User: The target is a putative amidase domain-containing protein from Bacilli, possibly just one domain of it: MPTYNRMAAVAYANRWWDSFNPEYPVFRDDCTNFISQCLRAGGAPMRGAPNRGQGWWMIGQPERWSYSWSVAHSLRWYLETSTQGLRATRVSSASELQLGDVIFYDFTGDGRIDHSTIVTRIEQGVPYVNAHTSNSSDRIYTYEDSSAYTPNMQYYYYHIEDEF

The starting binder is a nanobody: QVQLQESGGGLVQPGGSLRLSCAASGSITSIYMTGWYRQAPGKQREQVATIRRKGRIHYADSVKGRFTISRDNAKNTVYLQMNSLKPEDTAVYYCNAIYEEDEIYLGWSWGQGTQVTVSS

Backbone model:
């Protein structure tokens, strides 16, 4: 039974947070592509190719990937609805997250996801995250120091399921 | 869109030095990042050193303190000064650029590679 290797995902996030892996495309807004790479490094299986609107997948250069691979809003909805392979359970607080889990951010509270991060350290129930765009390592999950932060900020916490 | 030409590889003894050069041509104003990756036989390409358009530099842990990346914007050339070379640095070294392809994508461009061999 394949399982999510949380330590491999975290190791990937720590290796590549400030650089780009040439096995993958690079985007101007790269945050979700980076998270997808981390999940893939943790063993998450791809599904749904070649339909960009279905599943979660990326295949070879150039320009072949699902929307859920590269777009934060789409990845969140894939995690919300997936019943096979890469799956997640939405949890109500950051203290329920484990290493390798994912957080989505709606900076303005308008219902559209703007950013995504991966949990790489937990200290006394508080997650710290890595991300691309802006490249971040070991950053407190709240993003309250971000110029994009607003009082209407909404967090969406996803526990990645251990079994695929 | 962006063409890259490396030079400066060769055979060197342990503890020696080499300087790699990478000249860029084409759509050079679109370059977001330039750098060096290397690939030993049977291994995946690994990042060695990169320099972003705005000057931020990143080194792989295995080369910190020994390698220095620099850029000459007038010549559109990026250099990798490699000091205190070790046998484990033996690899084909590729210059690369990440360039702004459009409003969404960044493109990769690669040189043909230059062999660096460190052996006594």

Where do they meet?

Advisor: Mainly along a target loop running from D18 to R28, with the target's W65 nearby. The binder reaches it with all three CDRs and several framework residues. Numbering is sequential along each chain, not an antibody scheme. Every structure and outcome here is computed, and none is measured.

User: The first mutant is D102W+L106I, in CDR3. D102 hydrogen-bonds through its backbone to the target's R28, while L106 pairs backbones with the target's V26 and lies against V26, F27 and R28. True or false: these edits change predicted binding very little.

Advisor: False; predicted binding deteriorates sharply. The mutant has no reliable placement on the target, so its contacts cannot be read, and either edit could be responsible.

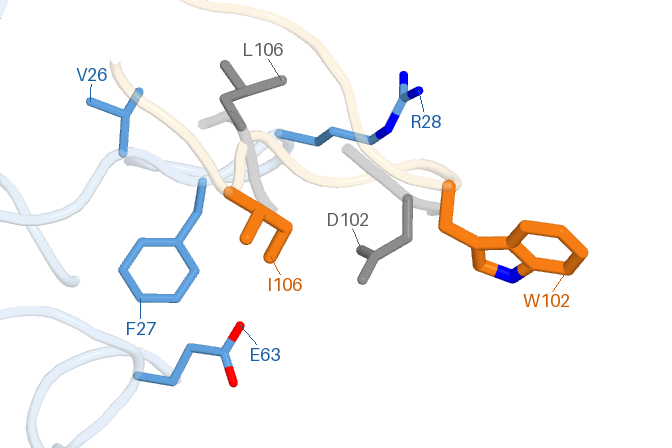
D102W+L106I laid onto the earlier design's pose near the target's V26, F27, R28 and E63, with old side chains gray, new ones orange and target residues blue. In every panel, a dashed line is a polar contact in that particular model; the discussion ignores those that don't recur across predictions.

User: R52, in the binder's CDR2, forms a salt bridge with the target's D18. Does binding get worse or better with R52V?

Advisor: Worse, by prediction. Valine makes no lasting contact, and the binder's R56 loses its bridge to D18 too. A short, uncharged side chain probably cannot reach this part of the target.

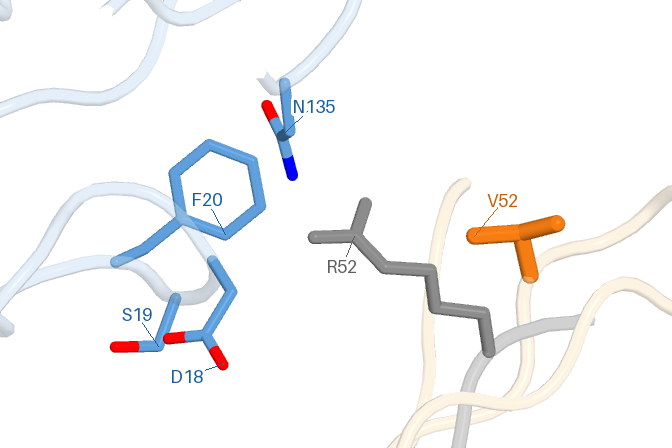
R52V with the target's D18, S19, F20 and N135.

User: In CDR3, the backbone of E103 bonds to the target's R28, and Y105 rests on the target's F27 and W65. Would E103W+Y105D bind any differently from the running best?

Advisor: Yes, much more weakly in the prediction, with no trustworthy bound arrangement. Putting a charge against two aromatic rings is plausibly costly, but the edits are not tested separately.

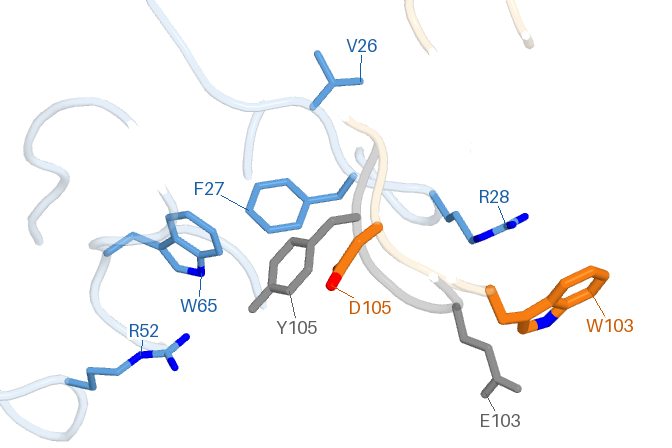
E103W+Y105D laid onto the earlier design's pose, with the target's V26, F27, R28, R52 and W65.

User: W108, in CDR3, touches the target's F20, N21, P22 and V26 and hydrogen-bonds to the backbone of its Y24. Is W108Y a tighter or a looser binder?

Advisor: Far looser, as modelled, and no dependable complex emerges. Tyrosine is aromatic too, but presumably its single ring cannot cover the surface that tryptophan spans.

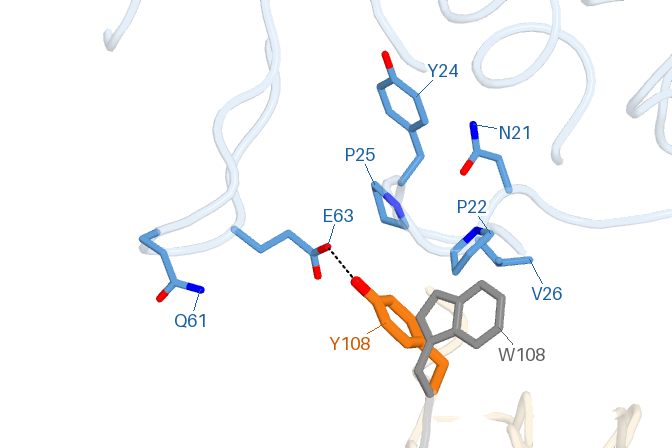
W108Y with target residues including N21, P22, Y24, P25 and V26.

User: L106 lies along the target's V26 to R28, and its neighbor G107 has no stable contact. Can L106Y+G107A be regarded as beneficial?

Advisor: Yes, it is predicted to be beneficial, and it becomes the running best. Y106 keeps leucine's partners and backbone pairing, A107 stays off the target, and the binder's E103 loses its bond to R28. The ring may cover the target better, or alanine may stiffen CDR3; neither can be credited alone.

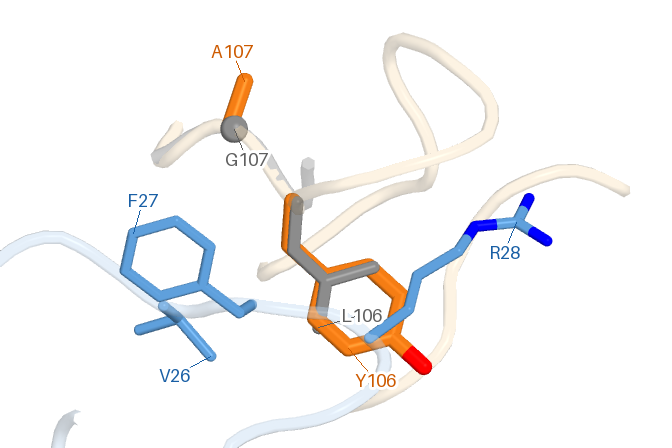
L106Y+G107A with the target's V26, F27 and R28.

User: H58, in CDR2, sits against the target's D18. Is H58K expected to increase affinity?

Advisor: No; a decrease is expected. Lysine keeps the contact and adds a salt bridge to D18, but the binder's R52 and R56 lose theirs, and its D102 loses the bond to the target's R28. A third positive side chain may compete for one carboxylate.

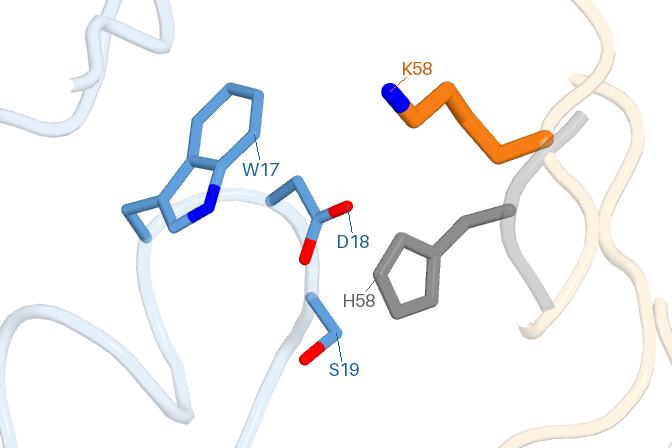
H58K with the target's W17, D18 and S19.

User: I104, in CDR3, leans on the target's F27 and pairs backbones with its R28. True or false: compared with the running best, I104L changes binding very little.

Advisor: True, as computed. Leucine retains the pairing but loses F27, while the binder's E103 regains its bond to R28, perhaps in compensation. The edit is not carried forward.

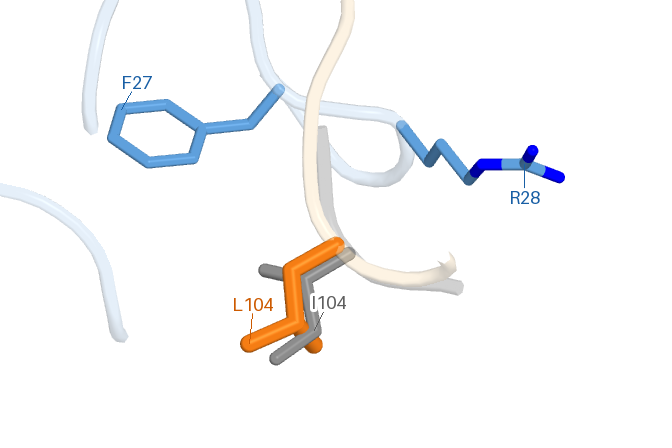
I104L with the target's F27 and R28.

User: R56, in CDR2, has a salt bridge to the target's D18. Does R56T make binding worse or better?

Advisor: Most likely neither, according to the prediction, so R56 stays. Threonine sits clear of the target and the binder's R52 also loses its D18 bridge, but H58 gains a hydrogen bond to D18 and E103 one to the target's R28. Salt bridges to D18 therefore seem replaceable, and their loss may not fully explain the R52V and H58K results.

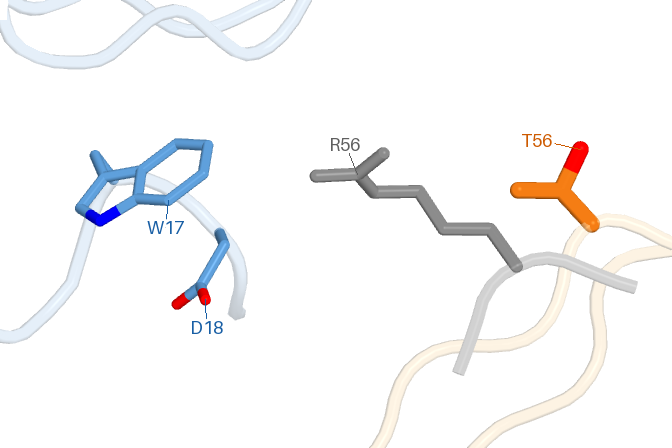
R56T with the target's W17 and D18.

User: D102 contacts the target's R28 only through its backbone. Would D102N leave the nanobody binding any differently?

Advisor: Yes, it is predicted to bind more strongly, and it joins Y106 and A107 in the running best. The backbone bond is unchanged, so contacts do not explain the gain. Removing one charge from the acidic run at binder positions 100 to 103 may help the loop settle.

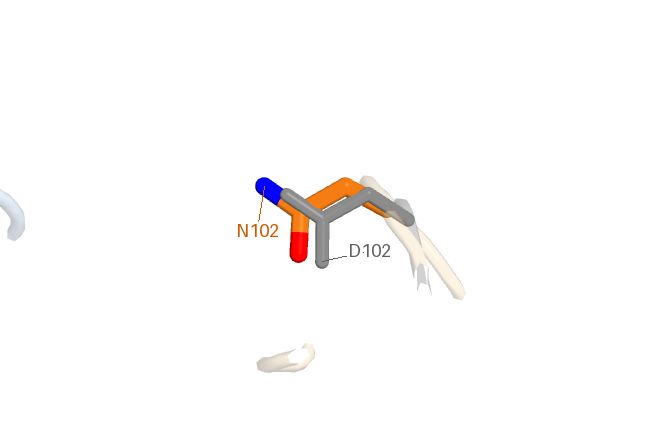
D102N, with no target residue close enough to be drawn.

User: Y32, in CDR1, presses on the target's F20. Relative to the running best, is Y32F tighter or looser?

Advisor: Neither; predicted affinity is about level, and Y32 stays. Phenylalanine touches F20 as well, suggesting that the hydroxyl adds little.

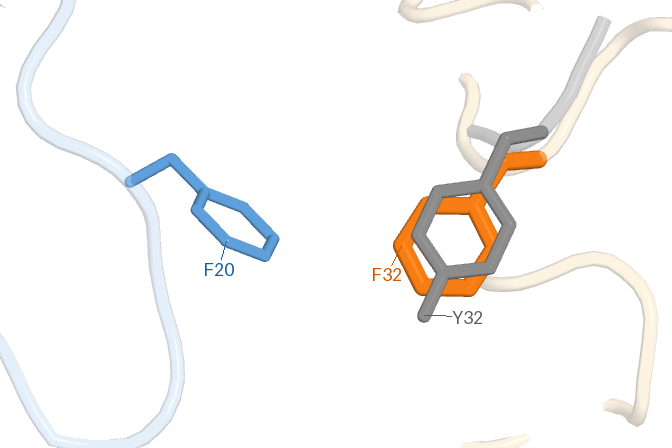
Y32F with the target's F20.

User: M33, in CDR1, also touches the target's F20, and I104 meets its F27 and R28. Can M33L+I104E be regarded as beneficial?

Advisor: No, it is computed to be detrimental. Both positions keep their contacts, and E104 adds a salt bridge to the target's R52 and a hydrogen bond to its W65. The binder's E103 regains its R28 bond too. However, the binder's own R52 lets go of the target's D18, F20 and N135. That loss may outweigh the gains, though which edit causes it is unclear.

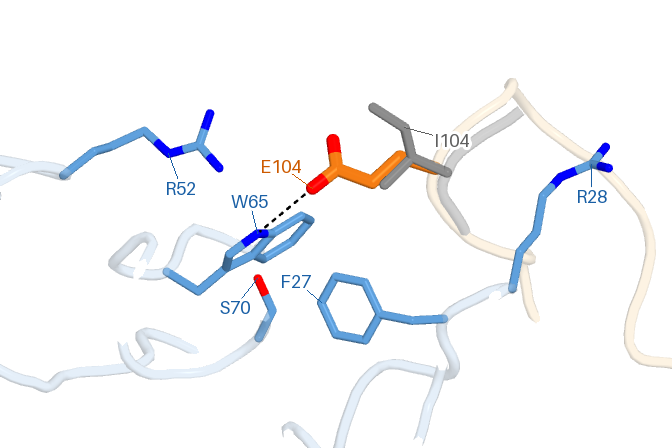
I104E with the target's F27, R28, R52, W65 and S70.

User: With N102 now in place, I104 still lies on the target's F27 and pairs with its R28. Is I104L expected to increase affinity in this background?

Advisor: No; a decrease is expected. Leucine again keeps the pairing and loses F27, but this time E103 gains no bond, which may account for the difference. An edit that looks neutral in one design can cost something in another.

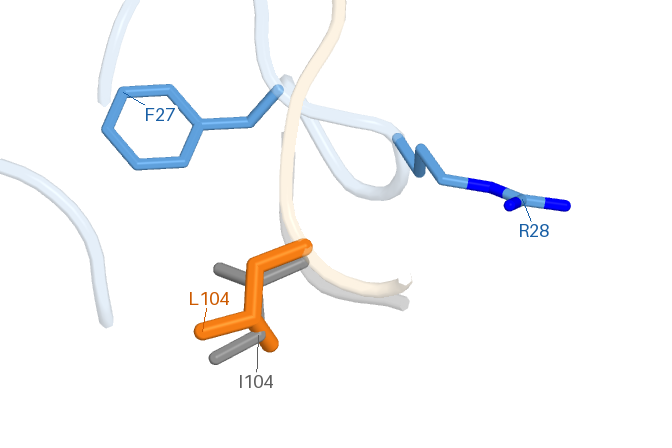
I104L with the target's F27 and R28.

User: Y105 rests on the target's F27 and W65. True or false: Y105L changes binding very little.

Advisor: False; predicted binding improves, and L105 enters the running best. Leucine touches the same two rings, so the contacts alone give no reason. A compact nonpolar side chain may fit them more easily, which would also agree with the poor showing of the mutant containing Y105D.

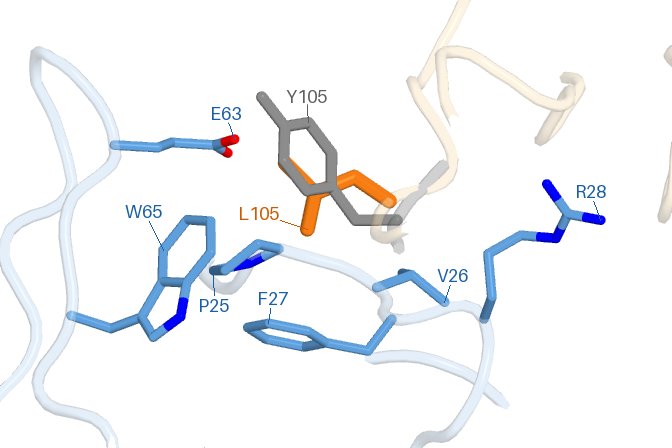
Y105L with target residues including V26, F27, E63 and W65.

User: M33 lies against the target's F20. Does binding get worse or better with M33W?

Advisor: Much worse, the prediction says. Tryptophan still reaches F20, but the binder's R52 no longer does. The bulky ring probably crowds a space that flexible methionine can share with its neighbors.

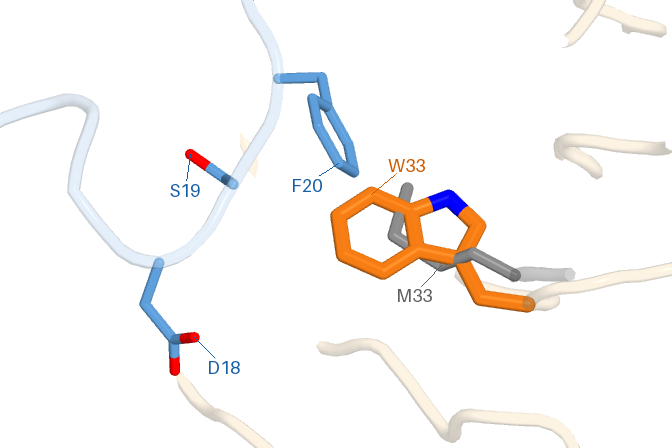
M33W with the target's D18, S19 and F20.

User: Y32 still touches the target's F20 in the design carrying L105. Would Y32F bind any differently here?

Advisor: No, essentially no differently as modelled, and it is not kept. The ring stays on F20, and although the binder's R52 loses its F20 contact, little changes overall. Losing that contact thus seems insufficient to explain the M33W result.

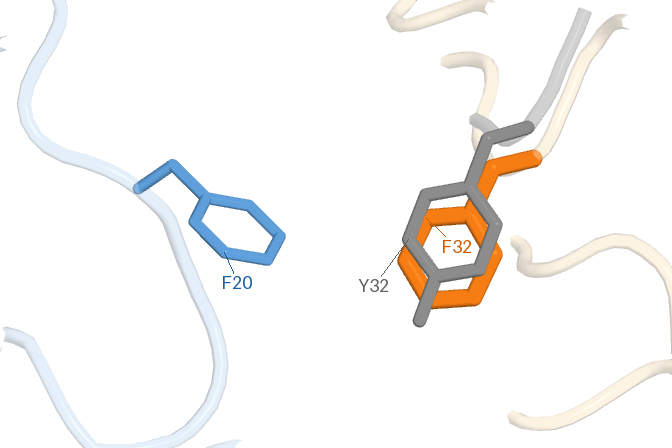
Y32F with the target's F20.

User: The binder's R52 now bonds to the side chain and backbone of the target's D18, touches F20 and hydrogen-bonds to N135. Y106 covers the target's V26, F27 and R28. Is R52T+Y106K tighter or looser than the running best?

Advisor: Far looser, by prediction. T52 holds on to nothing. K106 keeps the packing and backbone pairing with V26 but loses F27 and R28, perhaps because its charge is unwelcome near an arginine. Both edits remove contacts, so the blame cannot be divided.

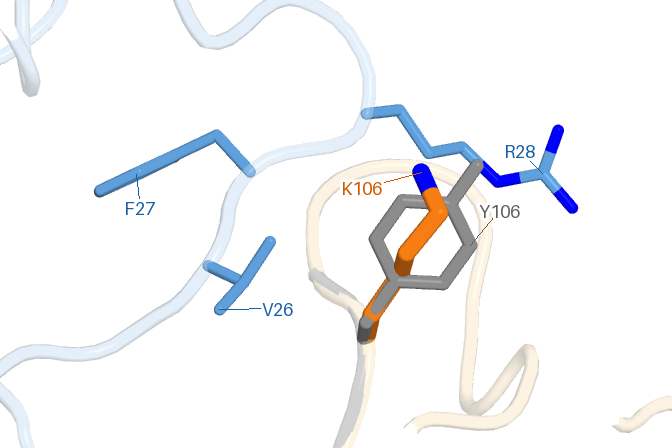
Y106K with the target's V26, F27 and R28.

User: Y106 pairs backbones with the target's V26 and spans V26 to R28. Can Y106V be regarded as beneficial?

Advisor: No, it is predicted to be severely detrimental, leaving no credible docked position. Valine is short and branches right beside the backbone. Isoleucine, in the earlier D102W+L106I mutant, branches there too, so this position may need a side chain that extends before it widens, as leucine and tyrosine do.

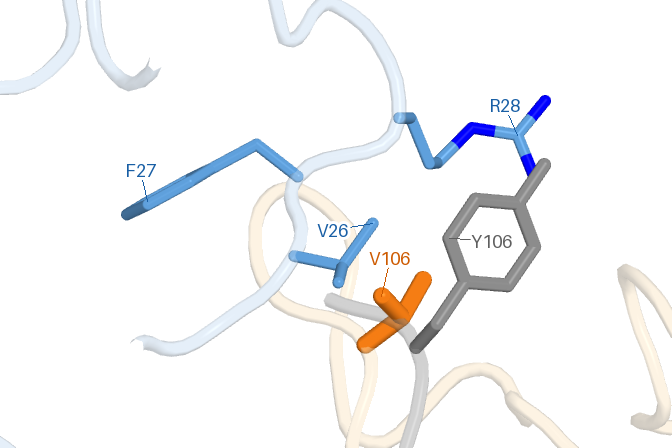
Y106V with the target's V26, F27 and R28.

User: I98, in CDR3, contacts the target's F20. Is I98L expected to increase affinity?

Advisor: No; little change is expected, so I98 stays. Leucine keeps F20 and adds the target's V26, while the binder's W108 loses the target's N21, apparently an even trade.

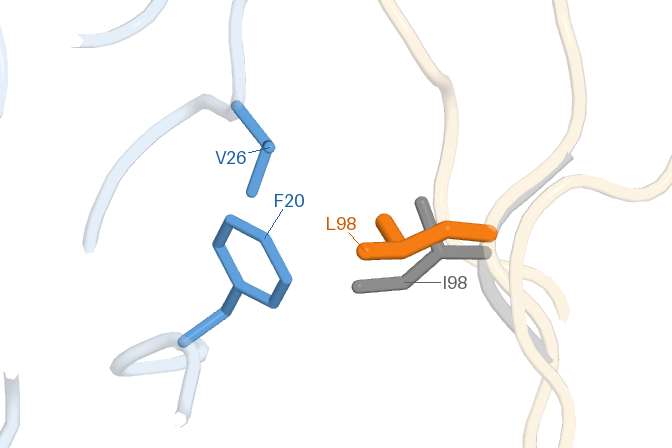
I98L with the target's F20 and V26.

User: Which design is best overall?

Advisor: The one carrying D102N+Y105L+Y106 and A107, that is, D102N+Y105L+L106Y+G107A relative to the start. It is predicted to bind far better than the starting nanobody, though its modelled interface is only moderately certain: QVQLQESGGGLVQPGGSLRLSCAASGSITSIYMTGWYRQAPGKQREQVATIRRKGRIHYADSVKGRFTISRDNAKNTVYLQMNSLKPEDTAVYYCNAIYEENEILYAWSWGQGTQVTVSS

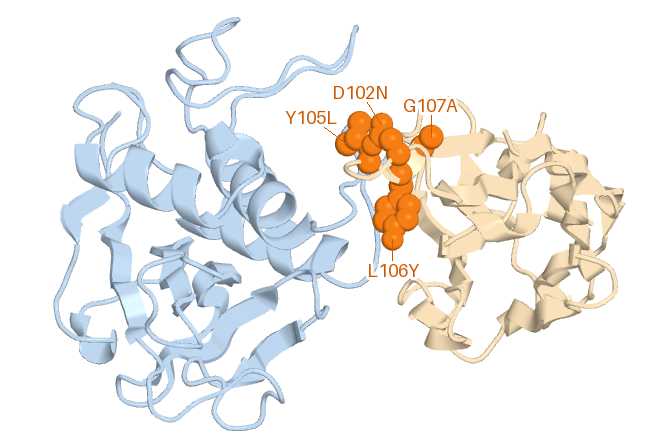
The whole final complex, target pale blue and binder pale orange, with side chains that differ from the start as orange spheres.

User: What does this target want from a binder?

Advisor: The predictions favor a CDR3 that pairs backbones with the target's V26 and R28, through binder positions 106 and 104, and lays largely nonpolar side chains along that stretch. That means isoleucine at 104 against F27, leucine at 105 against F27 and W65, and tyrosine at 106, tested together with alanine at 107. Tryptophan is preferred at 108, spanning the target's F20 to P22 and V26, and asparagine beats aspartate at 102.

Around the target's F20, they favor tyrosine or phenylalanine at binder position 32, methionine at 33, and isoleucine or leucine at 98. Near the target's D18, they favor arginine at 52 and histidine at 58, while 56 is more forgiving. The binder's Y37, Q47, E100 and W110 also make contact but are never varied.

They disfavor shrinking 52, 106 or 108, adding bulk at 33, and placing lysine at 58. Charges at 104, 105 or 106 also fare poorly, though only in double mutants. A new salt bridge is no guarantee of better predicted binding when established contacts disappear with it.